# Substitutions in a minibinder against a Spirochaetales CBS domain protein

The target is a CBS domain-containing protein from Spirochaetales, possibly just one domain of it. Its site combines a largely hydrophobic helical surface with neighbouring strands and loops, bordered by charged side chains.

Target sequence: MQIARIMTKNPFTIGPKAKVTEAQALMRRERIHRLPVVDGGGRLVGIISEKDLLNVSPSPASTLDMYEMSALLAKITVDSVMTKKTIVADEACLIEDAARMLVDNDIGGLPVVNKDHVVVGIVTESDLFKLFIESFGSRKRGLRITCLVPERQGELAELTGALSAKGGNIISLGTFPGEDSTNSIVVIKLEGLEQTQVSAIIEPLIVQELDIREV

Starting binder, 64 residues: SEREEMKDEILDAAQLLLDAVPEGRREARATVEDMIDYIENNPDVSEDDMDEFIRALVKIIFVN

This is the structural model for those sequences.
């Protein structure tokens, strides 16, 4: 899946000559933690974060009064504190690659640019998290089953087929590495069956029932 | 509320991962266990804490 499908399109941006106080106000109002900094053509020239704004805040030990503080902050522009060497993605970047870029570089947001280096989106750790929770059907009520199954051809088809044959409607399905190479963990969310029915259906097909709960 | 919904989603994801993360990933399991414990004992989880939890979950989910 490409990040263009989940990114925030046409994100809020700010100019390099804008004041840091304006950037701070925009971040607070829109509840965002960073802004792409763009030129007059919409091309990315940097990124400014809430952390960058903390670095310009006066020390608590400062003797400045409120008016002196406001005057000092009003002089600071975005381009003087922004990160200029930004890590970016294109629209065709895969979700797993974007996740690796975010984690490996310890950044919370990844600007998305087109071939002209114009900002067309931003993808965040929150966007990736929301994709995960939607993929497991967390917004739909159902029975979530976690079980350890033998690692063999056709096991997943047999398991899901048995549940469906008894009236289970599968909402989501995921697999994870098991305890060793002989097994896997399978997570299913379904509706249309009770917990005791599910336990009875899956028992002869699995190594171990790890958890069943309504969610 | 939007805040309560996000907290519930984080907790649900953490519970799922606690069952799905192999015992050999000790650091990931400890992170998820601590997160669940924190949320259950602190009903007024801050937005900053939730952002930090989301970052940790994304790392576990997408960067194995």
């Amino acid at each position: 899946m490409q990040i263009a499908r989940i990114m925030t399109k046409n994100p809020f941006t700010i100019g390099p000559k804008a004041k840091v106080t304006e950037a701070q106000a925009l971040m607070r109002r829109e509840r965002i933690h960073r802004l792409p900094v763009v030129d007059g053509g919409g091309r990315l020239v940097g990124i400014i974060s809430e952390k960058d704004l903390l670095n310009v805040s006066p020390s608590p030990a400062s003797t400045l009064d409120m008016y002196e503080m406001s005057a000092l902050l009003a002089k600071i522009t975005v381009d003087s504190v922004m990160t200029k060497k930004t890590i970016v993605a294109d629209e065709a970047c895969l979700i797993e690659d974007a996740a690796r870029m975010l984690v490996d570089n310890d950044i919370g947001g990844l600007p998305v640019v087109n071939k002209d280096h114009v900002v067309v989106g931003i993808v965040t750790e929150s966007d990736l998290f929301k994709l995960f929770i939607e993929s497991f059907g967390s917004r739909k009520r159902g029975l979530r089953i976690t079980c350890l199954v033998p690692e063999r051809q056709g096991e997943l088809a047999e398991l899901t087929g048995a549940l469906s044959a008894k009236g289970g409607n599968i909402i989501s399905l995921g697999t994870f590495p098991g305890e060793d190479s002989t097994n896997s963990i399978v997570v299913i969310k379904l509706e249309g069956l009770e917990q005791t029915q599910v336990s009875a259906i899956i028992e002869p097909l699995i190594v171990q029932e790890l958890d069943i709960r309504e969610v | 509320s939007e805040r309560e919904e996000m907290k519930d989603e984080i907790l649900d994801a953490a519970q799922l991962l606690l069952d799905a993360v192999p015992e050999g990933r000790r650091e990931a399991r400890a992170t998820v266990e601590d997160m669940i414990d924190y949320i259950e004992n602190n009903p007024d989880v801050s937005e900053d804490d939730m952002d930090e939890f989301i970052r940790a979950l994304v790392k576990i989910i997408f960067v194995n």

The binder engages through its first and third helices. Helix 1 runs from target Phe129 toward the strands around target Phe176, while helix 3 lies against the target helices bearing Ala99, Glu125 and Leu128.

All structures and outcomes here are computed, and none has been checked by experiment. Each trial alters the current lead, meaning the best binder so far, and its substitutions are carried forward only where stated.

1. Arg55Asn replaces a helix 3 arginine that forms salt bridges with target Asp106 and Glu125. Relative to the starting design, it weakens the predicted association. The asparagine hydrogen-bonds to target Glu125, but the salt bridges are gone, as is the one between binder Asp12 and target Arg144. A neutral amide probably complements this acidic patch less well.

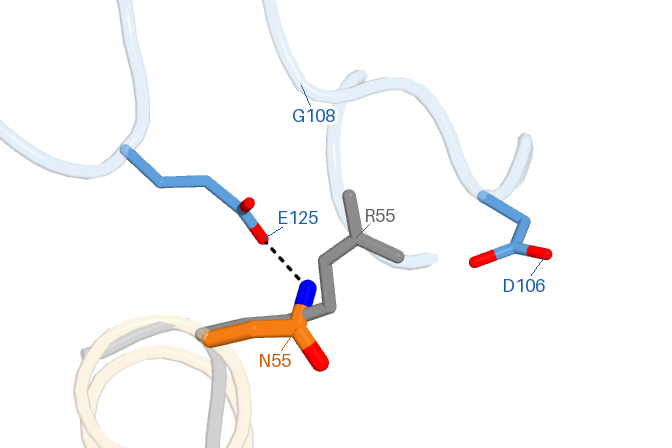
Arg55Asn, with the old side chain gray, the new one orange, and target Asp106, Gly108 and Glu125 blue. Only one of the repeated predictions is pictured each time, with dashes for its possible hydrogen bonds; the text goes by what most predictions agree on, which may be fewer bonds.

2. Ala20Lys changes a helix 1 residue that rests on target Phe176. It is likely to be highly detrimental to binding relative to the current lead. The binder can no longer be placed reliably, so I can only infer that a long, charged side chain fits poorly against this hydrophobic strand surface.

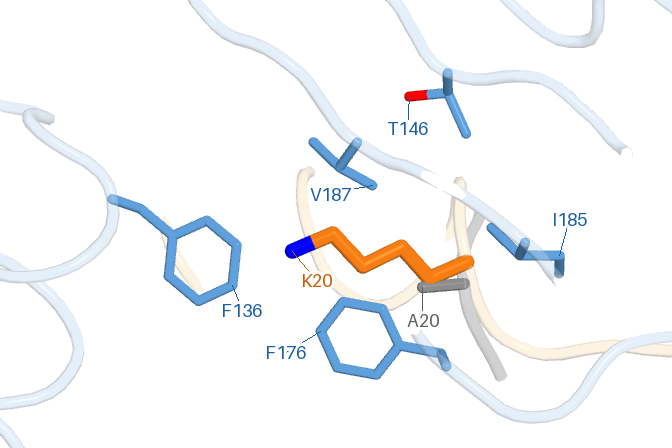
Ala20Lys near target Phe176, Ile185 and Val187.

3. Phe62Met exchanges the helix 3 ring that sits among target Ile95, Ala99 and Leu128. Under this substitution, predicted binding is far worse, and no dependable complex emerges. Methionine is hydrophobic too, which suggests that the pocket needs the shape and rigidity of a ring.

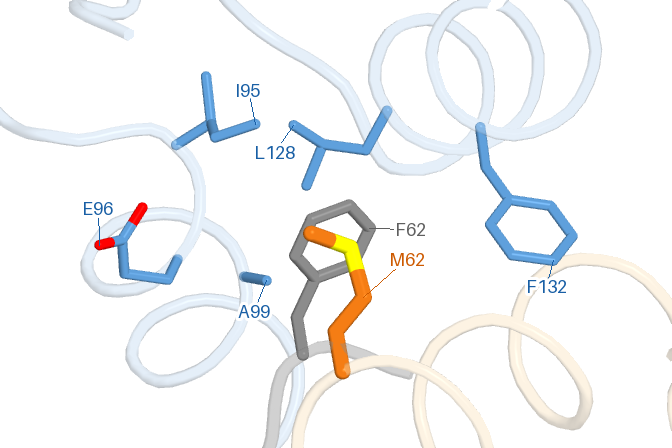
Phe62Met among target Ile95, Ala99, Leu128 and Phe132.

4. Gln15Tyr alters a helix 1 residue that only grazes target Arg213. Following the change, the binder is expected to bind about as strongly as before. The tyrosine finds no consistent partner, so the position appears peripheral, and the current lead keeps its glutamine.

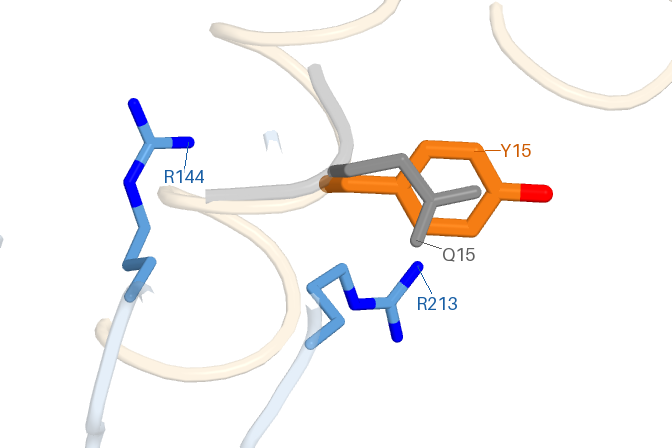
Gln15Tyr with target Arg144 and Arg213.

5. Glu9Ile replaces a helix 1 glutamate that lies against target Phe129 and Ile133 and pairs with target Arg139. Compared with the current lead, this variant shows a loss of predicted affinity. Isoleucine keeps the packing without the salt bridge. Binder Leu16 and Leu17 gain contact with target Phe132, while binder Met6 leaves target Phe129. A branched hydrophobe at this partly polar edge may shift how the helix sits.

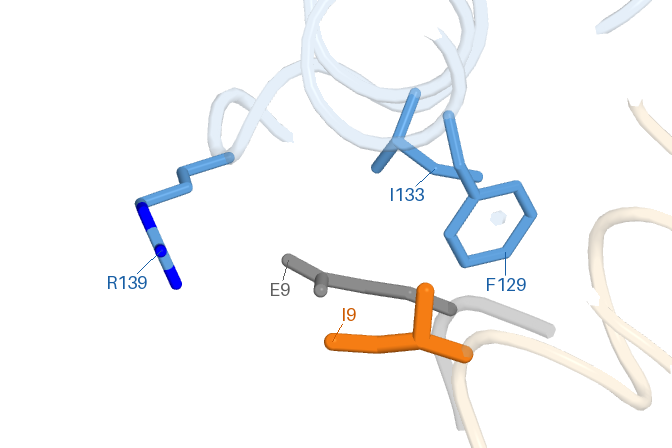
Glu9Ile beside target Phe129, Ile133 and Arg139.

6. Leu57Phe and Val58Met enlarge adjacent helix 3 residues. Both originals touch target Phe129, and the valine also meets target Glu125 and Leu128. Should the pair be adopted, the target is expected to be held far more weakly. Binder Phe57 stays on target Phe129, but binder Met58 trades that ring for target Ala99, and binder Phe62 loses target Leu128. Crowding is plausible, though neither substitution can be blamed alone.

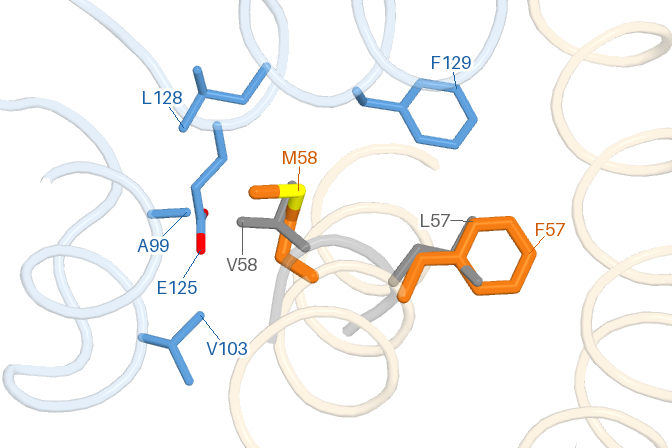
Leu57Phe and Val58Met with target Ala99, Glu125, Leu128 and Phe129.

7. Leu16Asp changes the helix 1 leucine nestled among target Phe136, Arg144, Phe176 and Val187. Relative to the current lead, it greatly weakens the modelled association. No trustworthy arrangement remains, presumably because burying a short carboxylate among hydrophobic groups costs more than the nearby arginine could repay.

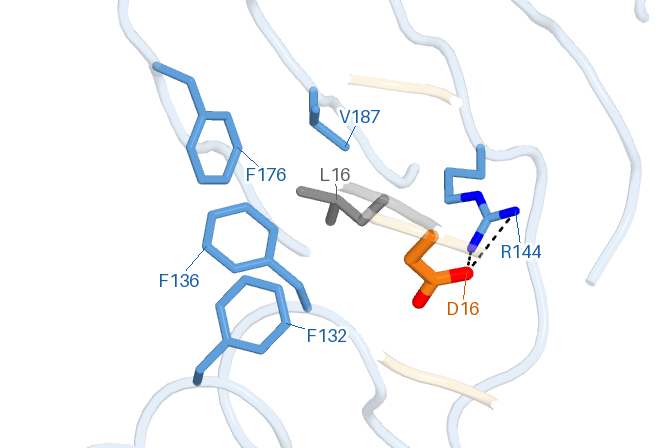
Leu16Asp among target Phe136, Arg144, Phe176 and Val187.

8. Ile61Trp and Phe62Ile alter the end of helix 3, where the isoleucine touches target Phe132 and the phenylalanine touches target Ile95, Ala99 and Leu128. Together they are likely to be very detrimental to binding. The binder's placement becomes uncertain. Moving the aromatic bulk one position along may underfill the pocket and crowd its rim, but the effects cannot be separated.

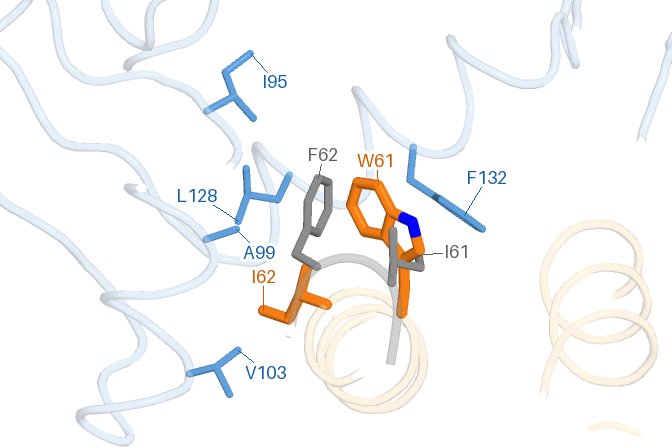
Ile61Trp and Phe62Ile with target Ile95, Ala99, Leu128 and Phe132.

9. Ile54Asn puts an amide where a helix 3 isoleucine leans on target Glu125 and Phe129. Under this substitution, computed binding is much worse. There is no reliable complex to inspect, but losing hydrophobic cover for target Phe129 is a reasonable explanation.

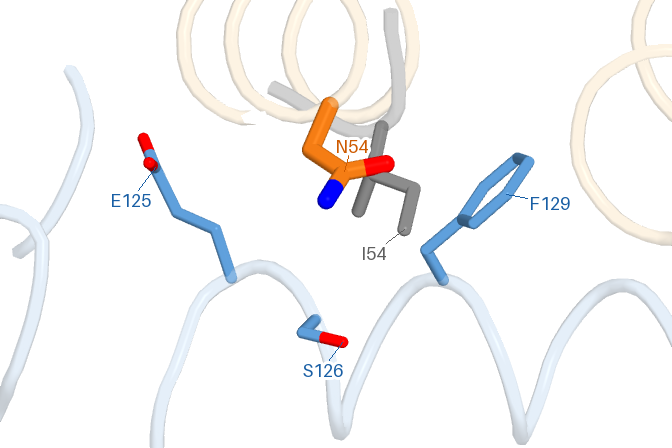
Ile54Asn beside target Glu125, Ser126 and Phe129.

10. Ala20Glu and Ile61Leu change residues that contact target Phe176 and Phe132, respectively. Following both, the binder is predicted to bind far more weakly, and it finds no well-defined position. The glutamate may share lysine's difficulty with size and charge at binder position 20, although the leucine could also contribute.

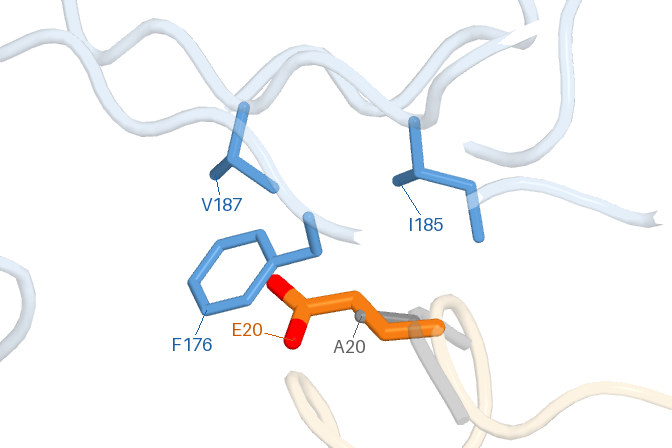
Ala20Glu near target Phe176, Ile185 and Val187.

11. Ile54Arg places a positive charge where the isoleucine meets target Glu125 and Phe129. Compared with the current lead, this binder shows a large loss of predicted affinity and cannot be placed with confidence. As with asparagine, compact hydrophobic packing seems to matter more than polar interactions with the neighbouring glutamate.

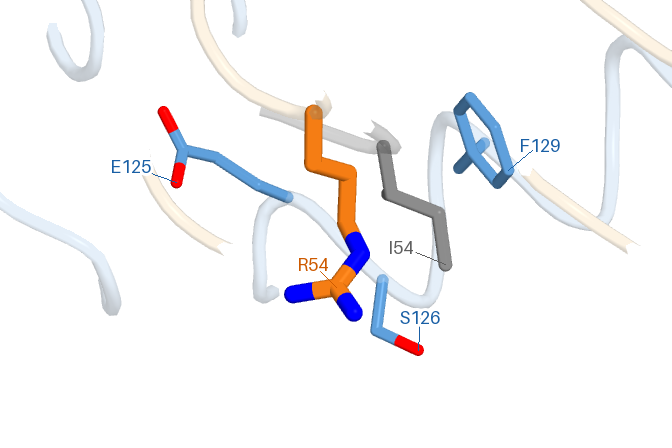
Ile54Arg beside target Glu125, Ser126 and Phe129.

12. Glu9Ser shortens the side chain that touches target Phe129 and Ile133 and bridges to target Arg139. Should it be adopted, the target is expected to be held about equally tightly. Serine keeps the packing and loses the salt bridge, suggesting that the bridge is dispensable or that smaller size offsets its loss. The current lead is unchanged.

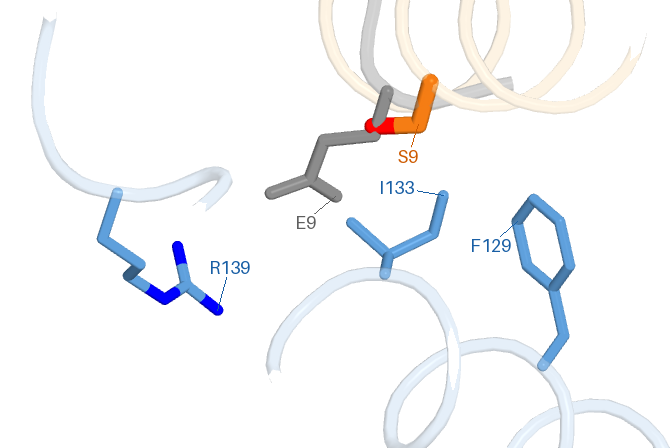
Glu9Ser with target Phe129, Ile133 and Arg139.

13. Glu9Asp keeps the charge but removes a methylene from that same contact with target Phe129, Ile133 and Arg139. It strengthens the predicted association, and this variant becomes the current lead. The aspartate retains the packing, with no salt bridge in this model, and binder Leu17 now reaches target Phe176. A short acidic side chain may let helix 1 settle more favorably.

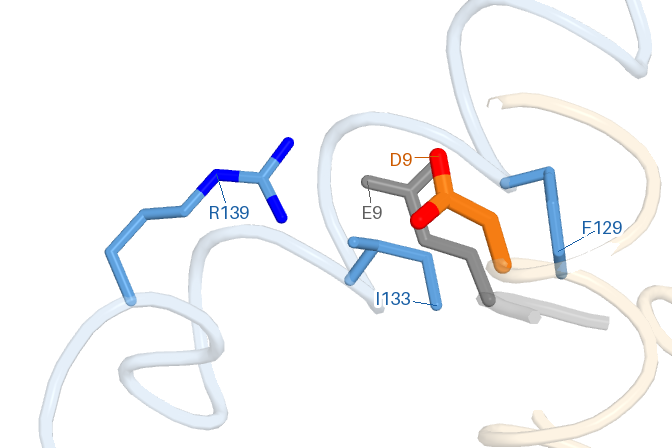
Glu9Asp with target Phe129, Ile133 and Arg139.

14. Phe62Tyr adds a hydroxyl to the ring that, in the current lead, contacts target Ile95, Ala99, Leu128 and Phe132. It is likely to benefit binding and is carried forward. The tyrosine keeps all but the target Phe132 contact and hydrogen-bonds to the backbone of target Leu128. It probably preserves the aromatic fit that methionine and isoleucine lack while adding a polar anchor.

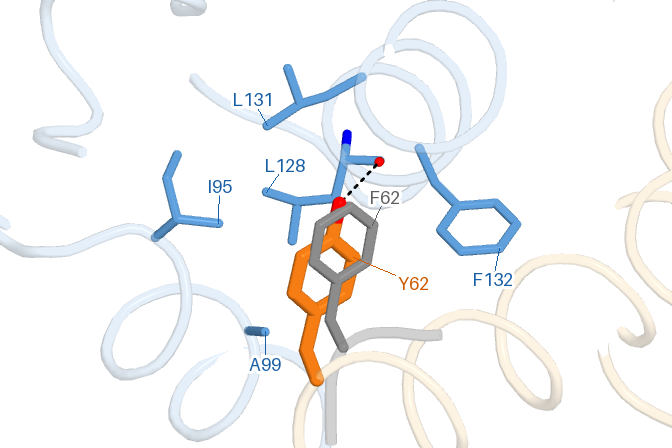
Phe62Tyr among target Ile95, Ala99, Leu128 and Phe132.

15. Ile54Arg and Arg55Tyr replace the isoleucine on target Glu125 and Phe129 and the arginine paired with target Asp106 and Glu125. Under these substitutions, predicted binding is far worse. Binder Arg54 touches only target Phe129, while binder Tyr55 lies against target Glu125 and hydrogen-bonds to the backbone of target Ile107. Binder Glu47 and Asp51 gain polar contacts with target Arg31 and His33, respectively. These apparently cannot make up for losing the isoleucine and the original salt bridges.

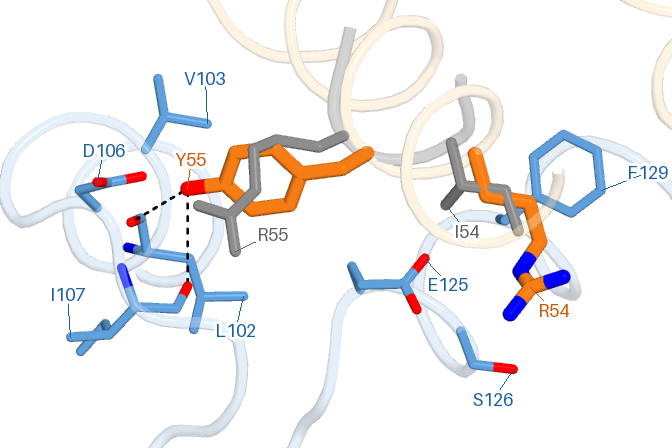
Ile54Arg and Arg55Tyr with target Asp106, Ile107, Glu125 and Phe129.

16. Asp9Asn and Val58Ile touch both interface helices. In the current lead, the aspartate contacts target Phe129 and Ile133 and does pair with target Arg139, while the valine meets target Glu125, Leu128 and Phe129. Following the changes, the binder is predicted to bind more weakly. The asparagine loses the salt bridge and the isoleucine loses target Glu125, although binder Pro22 gains target Glu179. Either the lost charge or the added bulk could be responsible.

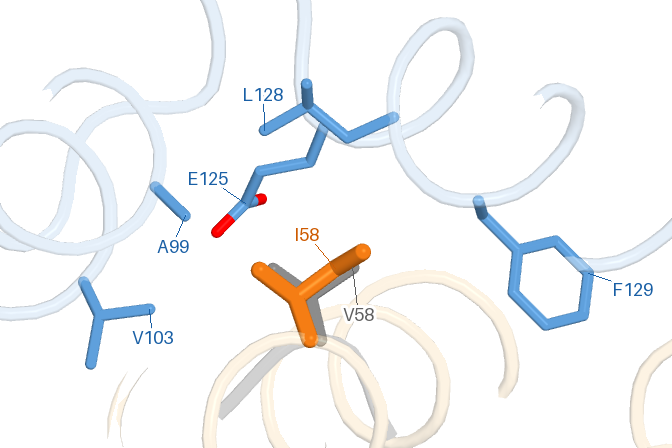
Val58Ile near target Glu125, Leu128 and Phe129.

17. Glu2Asp and Asp19Pro alter opposite ends of helix 1, where the glutamate pairs with target Arg31 and the aspartate sits near the like charge of target Asp211. The binder carrying both shows a gain in predicted affinity and becomes the current lead. Binder Asp2 has no lasting contact, while the proline rests against target Thr146 and Asp211. Binder Glu5 now pairs with target Arg139, and binder Leu16 reaches target Phe132. Relief of charge repulsion is plausible, but neither substitution is tested alone.

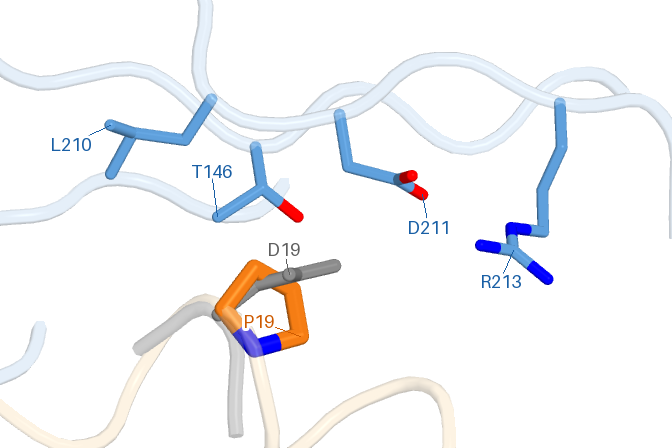
Asp19Pro with target Thr146, Leu210, Asp211 and Arg213.

18. Asp9Gln and Val63Phe replace the aspartate against target Phe129, Ile133 and Arg139 and the helix 3 valine against target Arg100 and Val103. Should both be adopted, the target is expected to be held much more weakly. The glutamine keeps its packing without the salt bridge, the phenylalanine adds target Ala99, and binder Asn64 meets target Pro177. The added contacts do not explain so large a loss; a longer, neutral residue at binder position 9 or excess bulk at 63 might.

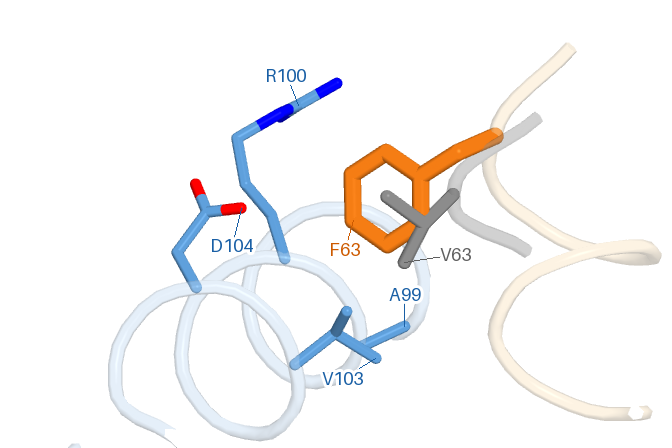
Val63Phe beside target Ala99, Arg100, Val103 and Asp104.

The best design overall comes from trial 17 and carries Glu2Asp, Glu9Asp, Asp19Pro and Phe62Tyr. Its predicted binding is far better than that of the starting design, and its interface is modelled with confidence.

Final sequence: SDREEMKDDILDAAQLLLPAVPEGRREARATVEDMIDYIENNPDVSEDDMDEFIRALVKIIYVN

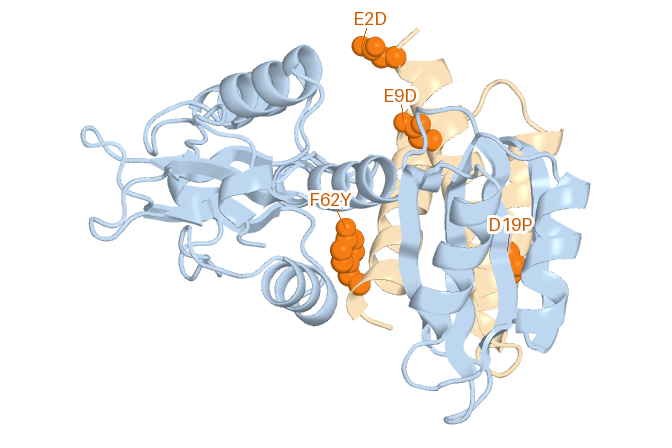
The final complex, with the target pale blue, the binder pale orange, and side chains that differ from the start as orange spheres.

The predictions favor a binder that covers target Phe129, Phe132 and Phe176 with closely fitting hydrophobic side chains. On the binder, that means leucine at 16, a small alanine at 20, isoleucine at 54 and an aromatic ring at 62, preferably tyrosine with its hydrogen bond to the target backbone. Binder Leu57, Val58, Ile61 and Val63 are best retained, though the evidence there comes only from paired substitutions.

Around this core, the predictions favor binder Arg55 facing target Glu125 and a short aspartate at binder position 9. Binder Pro19, tested only alongside Asp2, appears preferable to an acid facing target Asp211, while binder position 15 seems to matter little. They disfavor charged or polar replacements at binder positions 16, 20 and 54, loss of the ring at 62, and probably extra hydrophobic bulk along helix 3.